# Side-chain swaps in a nanobody against a YPEB domain-containing protein

The target is the peptidase propeptide and YPEB domain-containing protein from Rhizobiaceae.

Target sequence: MLNRLIPLALLSAILAAAPQAHADDDHLDRLRDAVSRGEVMPLSKLQDEVRRAFPGEIIKVELDEDDDRFIYEFKVLKANGRLVEIEMDAKDGRVLDVDTDDDDD

Starting nanobody, numbered sequentially along the chain: EVQLVESGGGLVQPGGSLTLSCAASGSISRFVYMAWYRQAPGKKRELVAGINDTGSTAYMDSVKGRFTISRDNAKNSVYLQMNSLRAEDTAVYYCAAVTGDDTLDKYWGQGTLVTVSS

Computed backbone of the complex, before any changes:
Amino acid sequence: MLNRLIPLALLSAILAAAPQAHADDDHLDRLRDAVSRGEVMPLSKLQDEVRRAFPGEIIKVELDEDDDRFIYEFKVLKANGRLVEIEMDAKDGRVLDVDTDDDDD
Amino acid sequence: EVQLVESGGGLVQPGGSLTLSCAASGSISRFVYMAWYRQAPGKKRELVAGINDTGSTAYMDSVKGRFTISRDNAKNSVYLQMNSLRAEDTAVYYCAAVTGDDTLDKYWGQGTLVTVSS
Repeated sequence: MLNRLIPLALLSAILAAAPQAHADDDHLDRLRDAVSRGEVMPLSKLQDEVRRAFPGEIIKVELDEDDDRFIYEFKVLKANGRLVEIEMDAKDGRVLDVDTDDDDD
Repeated sequence: EVQLVESGGGLVQPGGSLTLSCAASGSISRFVYMAWYRQAPGKKRELVAGINDTGSTAYMDSVKGRFTISRDNAKNSVYLQMNSLRAEDTAVYYCAAVTGDDTLDKYWGQGTLVTVSS
């Protein structure tokens, strides 16, 4: 369910809190600052957009930080067993790329 | 079967403009995402611009303000208006489209060459 994806992040923080405190603190501080300034859209709104446009089950959500930009990566499992990976700019929710299982170049 | 066919590539001077077109042929599919990619010799293919089914657009940083993606559903087409072209824009440009049905098929065009040279 959609609200259980937010507990995934909270549960992972509880379970994985021990060994990476200093690096995680810096990343969390930058994320908290970005959210407080309105520079990152709510995850639930981004998930709603993914679900609307890409039918399937969101099985993984990753937040990536690249050159001071936050990018959400969603992995969607379709009914036919294939995967779609969607990259979204966390700032404005724009779809940056859509990658499918068949994109072996 | 859907096929994507690009046109509009060619040789153009720095500072010039080109319009790329991509038309879907065959059975018409609803596309939830259409995009232009490019690949220069010796480089990885990169996303240039994308447009979703509600008209929301995204651009790579180096083309923002110079390139405009648009779509025309009546013609089953997507366009890339390229202005203020630079030598660094030289590449083969590829159209891509993703259906929104439960198969989520991705289709690619054959590519059209854009050369920006003085």

Every structure and effect on binding described here comes from computation, not experiment.

## 1. Lys106Arg

The first swap is Lys106Arg in the binder's CDR3. The lysine hydrogen-bonds to the backbone of target Val98, rests against target Thr100 and Asp103, and forms a salt bridge with that aspartate.

The variant is predicted to bind far less avidly than the starting design, which remains the incumbent, or best design so far. No reliable bound arrangement emerges. Arginine keeps the positive charge, so lysine's particular reach and compact tip probably matter.

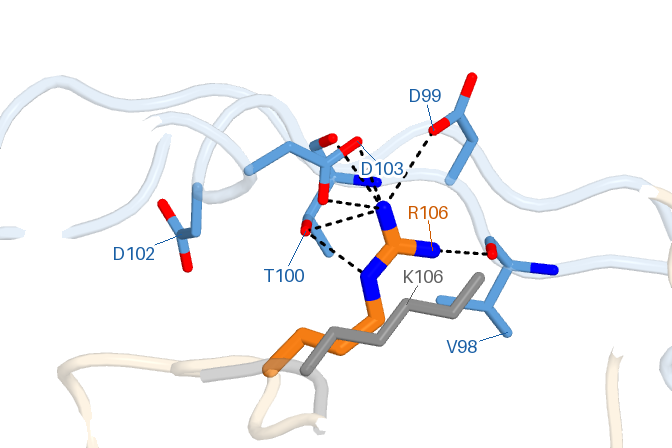
Lys106Arg, with the old side chain gray, the new one orange, and target Val98, Asp99, Thr100, Asp102 and Asp103 blue. Dashes in these pictures mark polar contacts in a single prediction; the text follows the consensus of the predictions, so the two can differ.

## 2. Ser56Asn

Ser56Asn changes a CDR2 serine that only grazes target Arg94. With this swap, the binder likely ranks alongside the incumbent, so serine stays. Asparagine makes the same glancing contact, suggesting that a slightly larger polar group finds nothing more to hold.

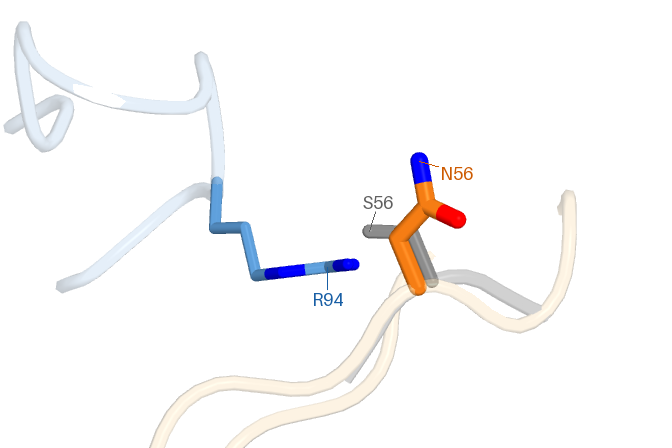
Ser56Asn beside target Arg94.

## 3. Lys106Leu

Lys106Leu puts a hydrocarbon side chain in place of the lysine that bonds to target Asp103 and the target Val98 backbone. Set against the incumbent, the variant is predicted to be a far weaker binder and is dropped.

It cannot be placed on the target with confidence. Leucine's side chain can make neither of lysine's polar bonds. Taken with the arginine result, this suggests that the site needs both charge and a particular shape.

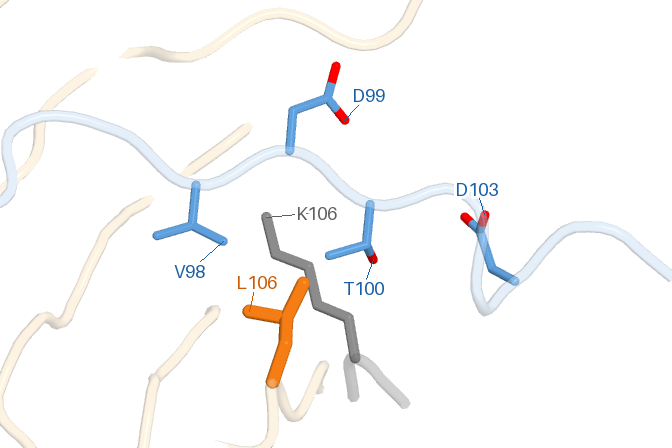
Lys106Leu near target Val98, Asp99, Thr100 and Asp103.

## 4. Leu104Gly

Leu104Gly removes a CDR3 side chain. The leucine lies against target Phe54, Lys78 and Val84, and makes a backbone hydrogen bond with Lys78. The variant is predicted to bind more avidly than the incumbent, and it takes over.

Glycine only brushes target Lys78, Arg82, Val84 and Thr100. However, binder Asp101 and Thr103 gain backbone hydrogen bonds to target Lys78 and Asn80, respectively, while binder Thr57 loses its backbone bond to target Arg94. Glycine's small size and flexibility may let CDR3 settle into a fit that outweighs the lost packing.

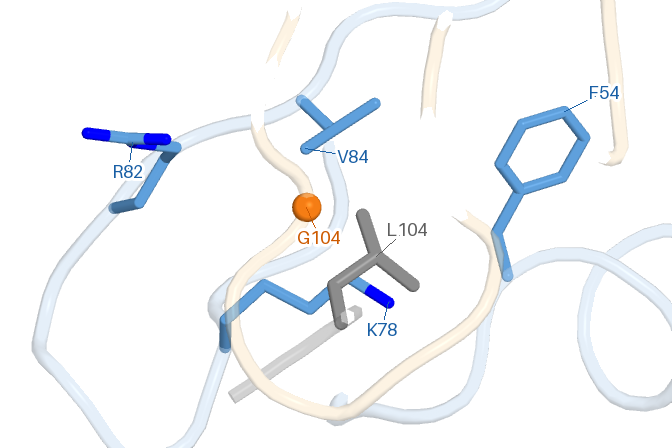
Leu104Gly among target Phe54, Lys78, Arg82 and Val84.

## 5. Asn52Asp

Asn52Asp adds a negative charge in CDR2, where the asparagine scarcely reaches target Glu49. With it, the binder likely ranks level with the incumbent, and the swap is not kept. Aspartate sits against target Val95, but a charged group probably gains little from a nonpolar neighbour.

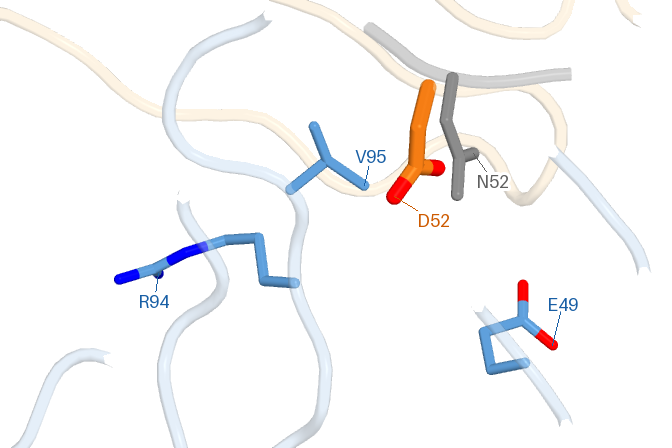
Asn52Asp with target Glu49, Arg94 and Val95.

## 6. Asp53Tyr

Asp53Tyr replaces a CDR2 aspartate that forms a salt bridge with target Arg52 but also lies near the like-charged target Glu49. Compared with the incumbent, this variant is a far weaker predicted binder, so aspartate stays.

The modelling yields no trustworthy complex. Losing the salt bridge, or accommodating a bulky ring, presumably costs more than any relief from repulsion.

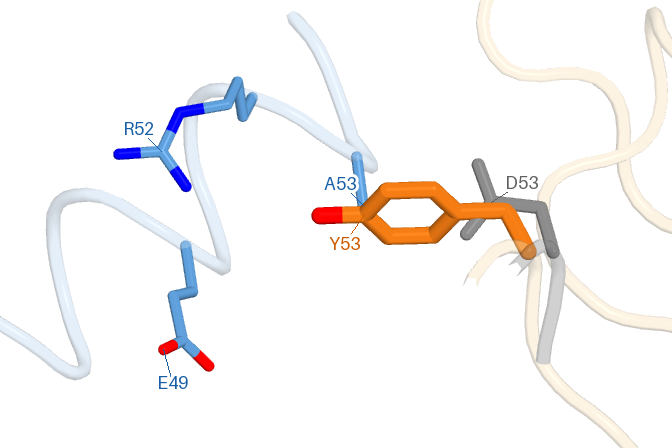
Asp53Tyr near target Glu49, Arg52 and Ala53.

## 7. Tyr33Trp

Tyr33Trp enlarges a CDR1 aromatic residue that lies across target Val95, Asp97 and Val98. The variant is expected to bind far more avidly than the incumbent and replaces it, carrying Gly104 along.

Tryptophan keeps those contacts and also reaches target Leu96. Its broad double ring probably covers this largely nonpolar stretch of loop and strand more completely, shielding more surface from water.

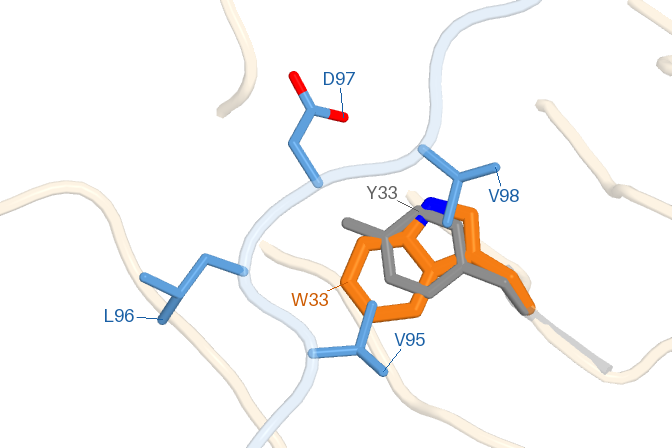
Tyr33Trp against target Val95, Leu96, Asp97 and Val98.

## 8. Asp105Lys

Asp105Lys reverses the charge of a CDR3 residue that forms a salt bridge with target Arg82. With this swap, the binder likely ranks alongside the incumbent, which is retained.

Lysine makes only marginal contact with that arginine. The lost bridge apparently contributes little, as often happens when water competes for both charges.

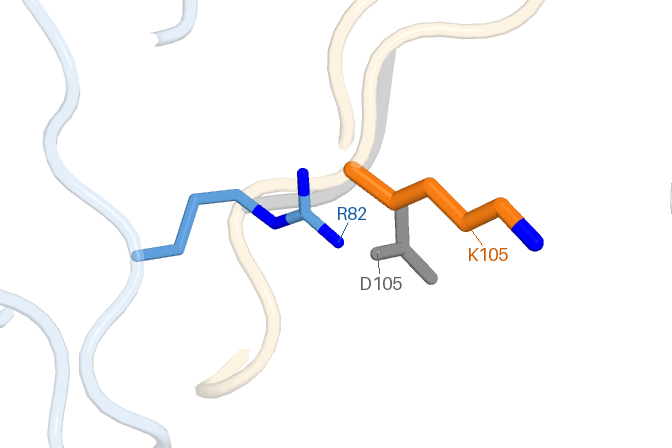
Asp105Lys beside target Arg82.

## 9. Asn52Thr

Asn52Thr puts a short, branched side chain where the binder's asparagine skims target Glu49. Set against the incumbent, the variant is predicted to be an equivalent binder and is not adopted. Like aspartate, threonine meets target Val95, but it may bury too little surface to matter.

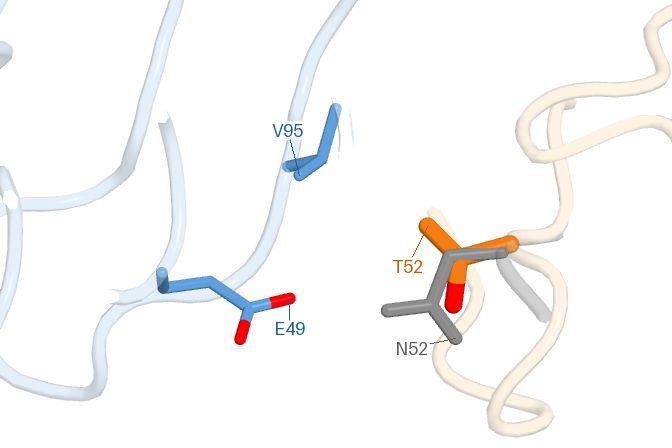
Asn52Thr with target Glu49 and Val95.

## 10. Ser56Ile

Ser56Ile substitutes a nonpolar residue for the serine at the fringe of target Arg94. The variant is expected to bind about as well as the incumbent, so serine remains. Isoleucine does pack against the arginine, which suggests that closer contact at this spot is worth little by itself.

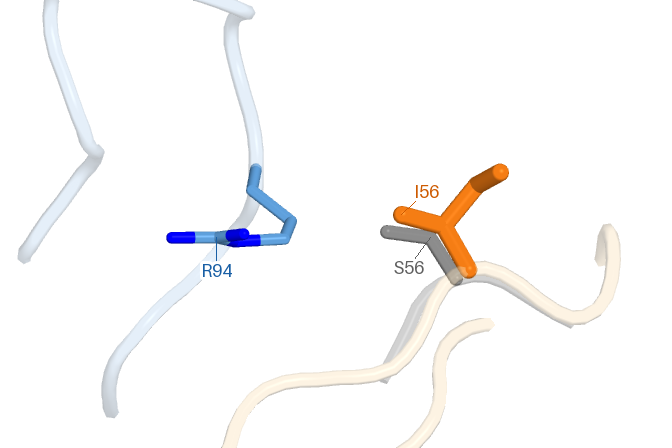
Ser56Ile next to target Arg94.

## 11. Asp101Phe

Asp101Phe changes a CDR3 residue whose backbone hydrogen-bonds to target Lys78. With phenylalanine, the binder likely ranks even with the incumbent, and the swap is left behind.

The new residue leans on target Ala53, and their backbones share a hydrogen bond. Binder Gly100 takes over the backbone bond to target Lys78, while binder Lys106 stops packing against target Asp103. The gains and losses plausibly cancel.

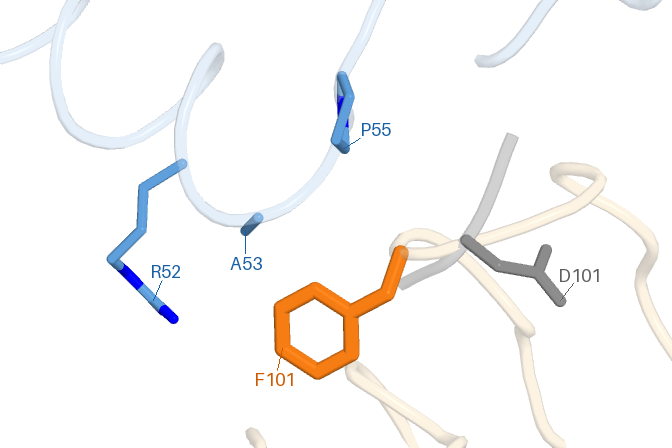
Asp101Phe near target Arg52, Ala53 and Pro55.

## 12. Trp33Ile

Trp33Ile exchanges the ring system spanning target Val95 through Val98 for a smaller, branched side chain. Against the incumbent, the variant is expected to be a far weaker binder, and tryptophan stays.

No convincing binding geometry is found. Since tryptophan outranks both tyrosine and isoleucine, the position seems to need a broad, flat surface as well as nonpolar character.

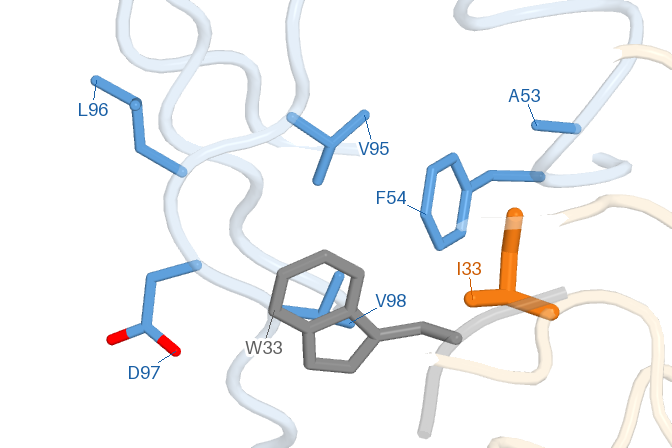
Trp33Ile with target Ala53, Phe54 and Val95 through Val98.

## 13. Val98Leu

Val98Leu lengthens a binder CDR3 valine that rests on the target's own Val98. The variant is predicted to bind less avidly than the incumbent and is set aside.

Leucine keeps that contact and adds target Phe54, but binder Lys106 loses its packing against target Asp103. The longer side chain may nudge CDR3 out of a snug fit, so touching more residues need not help.

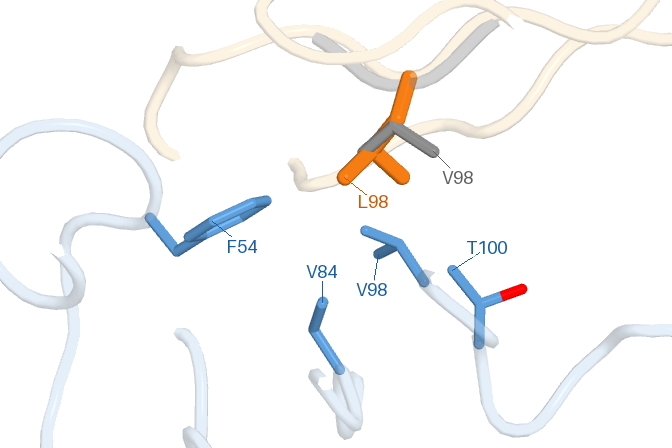
Binder Val98Leu among target Phe54, Val84, Val98 and Thr100.

## 14. Asp102Gln

Asp102Gln neutralizes a binder CDR3 residue in faint contact with target Lys78, Ala79 and Asn80. With this swap, the binder likely ranks alongside the incumbent, which stands. Glutamine merely brushes target Pro55, Lys78 and Ala79, so neither side chain appears to contribute much.

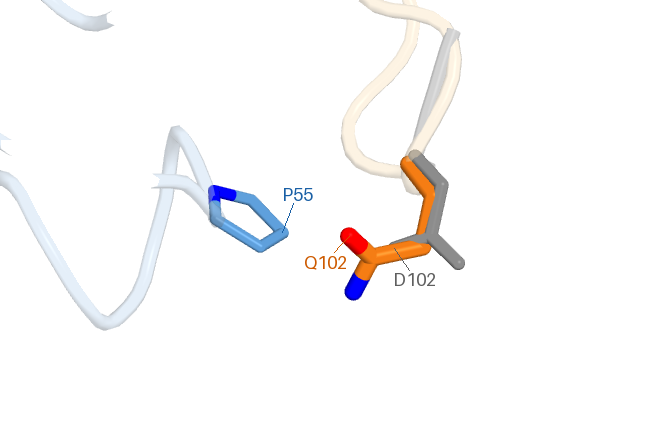
Binder Asp102Gln beside target Pro55.

## 15. Ser56Trp

Ser56Trp puts the largest side chain where serine just reaches target Arg94. Set against the incumbent, the variant is a far weaker predicted binder and is discarded.

Tryptophan packs against target Asp92 and Arg94, contacts that do not explain the drop. Because asparagine and isoleucine are tolerated, a size limit is one possible reading.

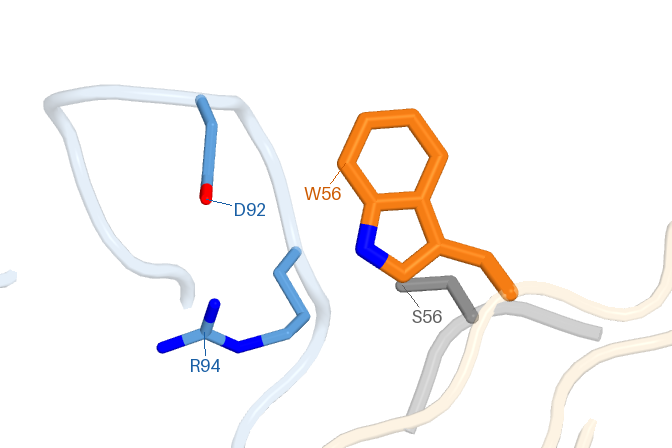
Ser56Trp with target Asp92 and Arg94.

## 16. Asp102Pro

Asp102Pro restricts the binder's backbone where aspartate lightly touches target Lys78, Ala79 and Asn80. The variant is expected to bind about as well as the incumbent and is not carried forward.

Proline grazes the same residues plus target Pro55, and the loop seems to accommodate it. Binder Lys106 again loses its packing on target Asp103, so that loss alone is unlikely to explain the Val98Leu result.

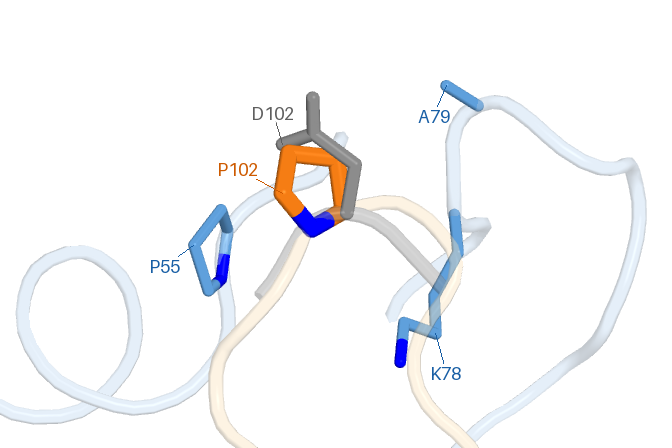
Binder Asp102Pro near target Pro55, Lys78 and Ala79.

## 17. Asn52Met and Ala58Asn

This variant combines two CDR2 swaps, Asn52Met and Ala58Asn. Binder Asn52 hardly touches target Glu49, while binder Ala58 rests on target Leu96. With both swaps, the binder likely ranks above the incumbent, and both are kept.

Methionine packs against target Phe54 and Val95, a nonpolar pair suited to its long, flexible chain. The new asparagine keeps the Leu96 contact and hydrogen-bonds to that residue's backbone and to target Arg94. A like-charge approach between binder Lys64 and target Arg69 also disappears. Either swap or both could account for the gain, since neither is tested alone.

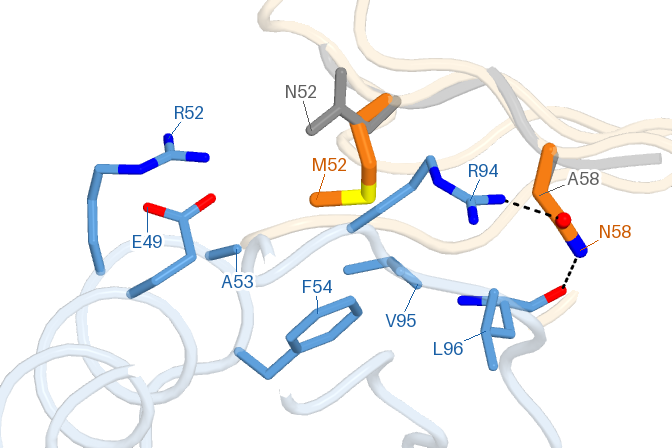
Asn52Met and Ala58Asn with target residues including Glu49, Phe54, Arg94, Val95 and Leu96.

## The best design and what the target wants

The overall best design carries Tyr33Trp, Asn52Met, Ala58Asn and Leu104Gly. It is predicted to bind far better than the start, and its interface is modelled with confidence.

Final sequence: EVQLVESGGGLVQPGGSLTLSCAASGSISRFVWMAWYRQAPGKKRELVAGIMDTGSTNYMDSVKGRFTISRDNAKNSVYLQMNSLRAEDTAVYYCAAVTGDDTGDKYWGQGTLVTVSS

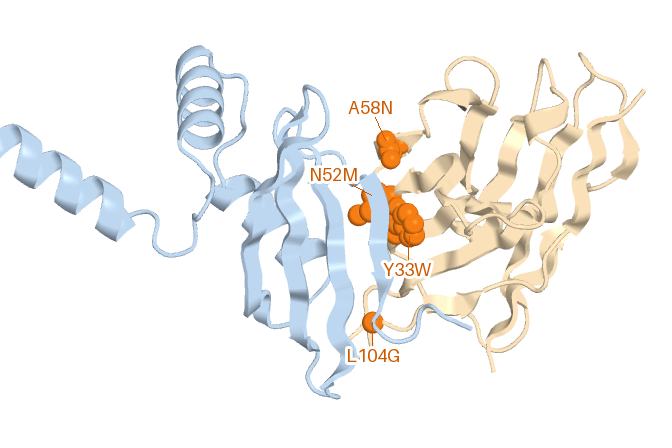
The final complex, with the target pale blue, the binder pale orange and the side chains that differ from the start as orange spheres.

The predictions favor a binder that grips the target from Arg94 to Asp103. A broad aromatic at binder position 33, tryptophan among those tried, covers target Val95, Asp97 and Val98 in the final model. Lysine at 106 bonds to the target Val98 backbone and pairs with target Asp99 and Asp103, while compact valine suits binder position 98. Framework Tyr37 and Leu47 of the binder also meet target Asp97, though no variant tests them.

Around this core, the predictions favor aspartate at binder position 53, facing target Arg52, and glycine at 104, which may help the CDR3 backbone reach its partners. They also favor nonpolar methionine at 52 together with hydrogen-bonding asparagine at 58.

The binder swaps to avoid, by these predictions, are arginine or leucine at 106, tyrosine at 53, isoleucine at 33, tryptophan at 56 and, less severely, leucine at 98. Positions 101, 102 and 105 tolerate the swaps tried, as does 56 with mid-sized side chains, but none of those changes brings a clear predicted gain.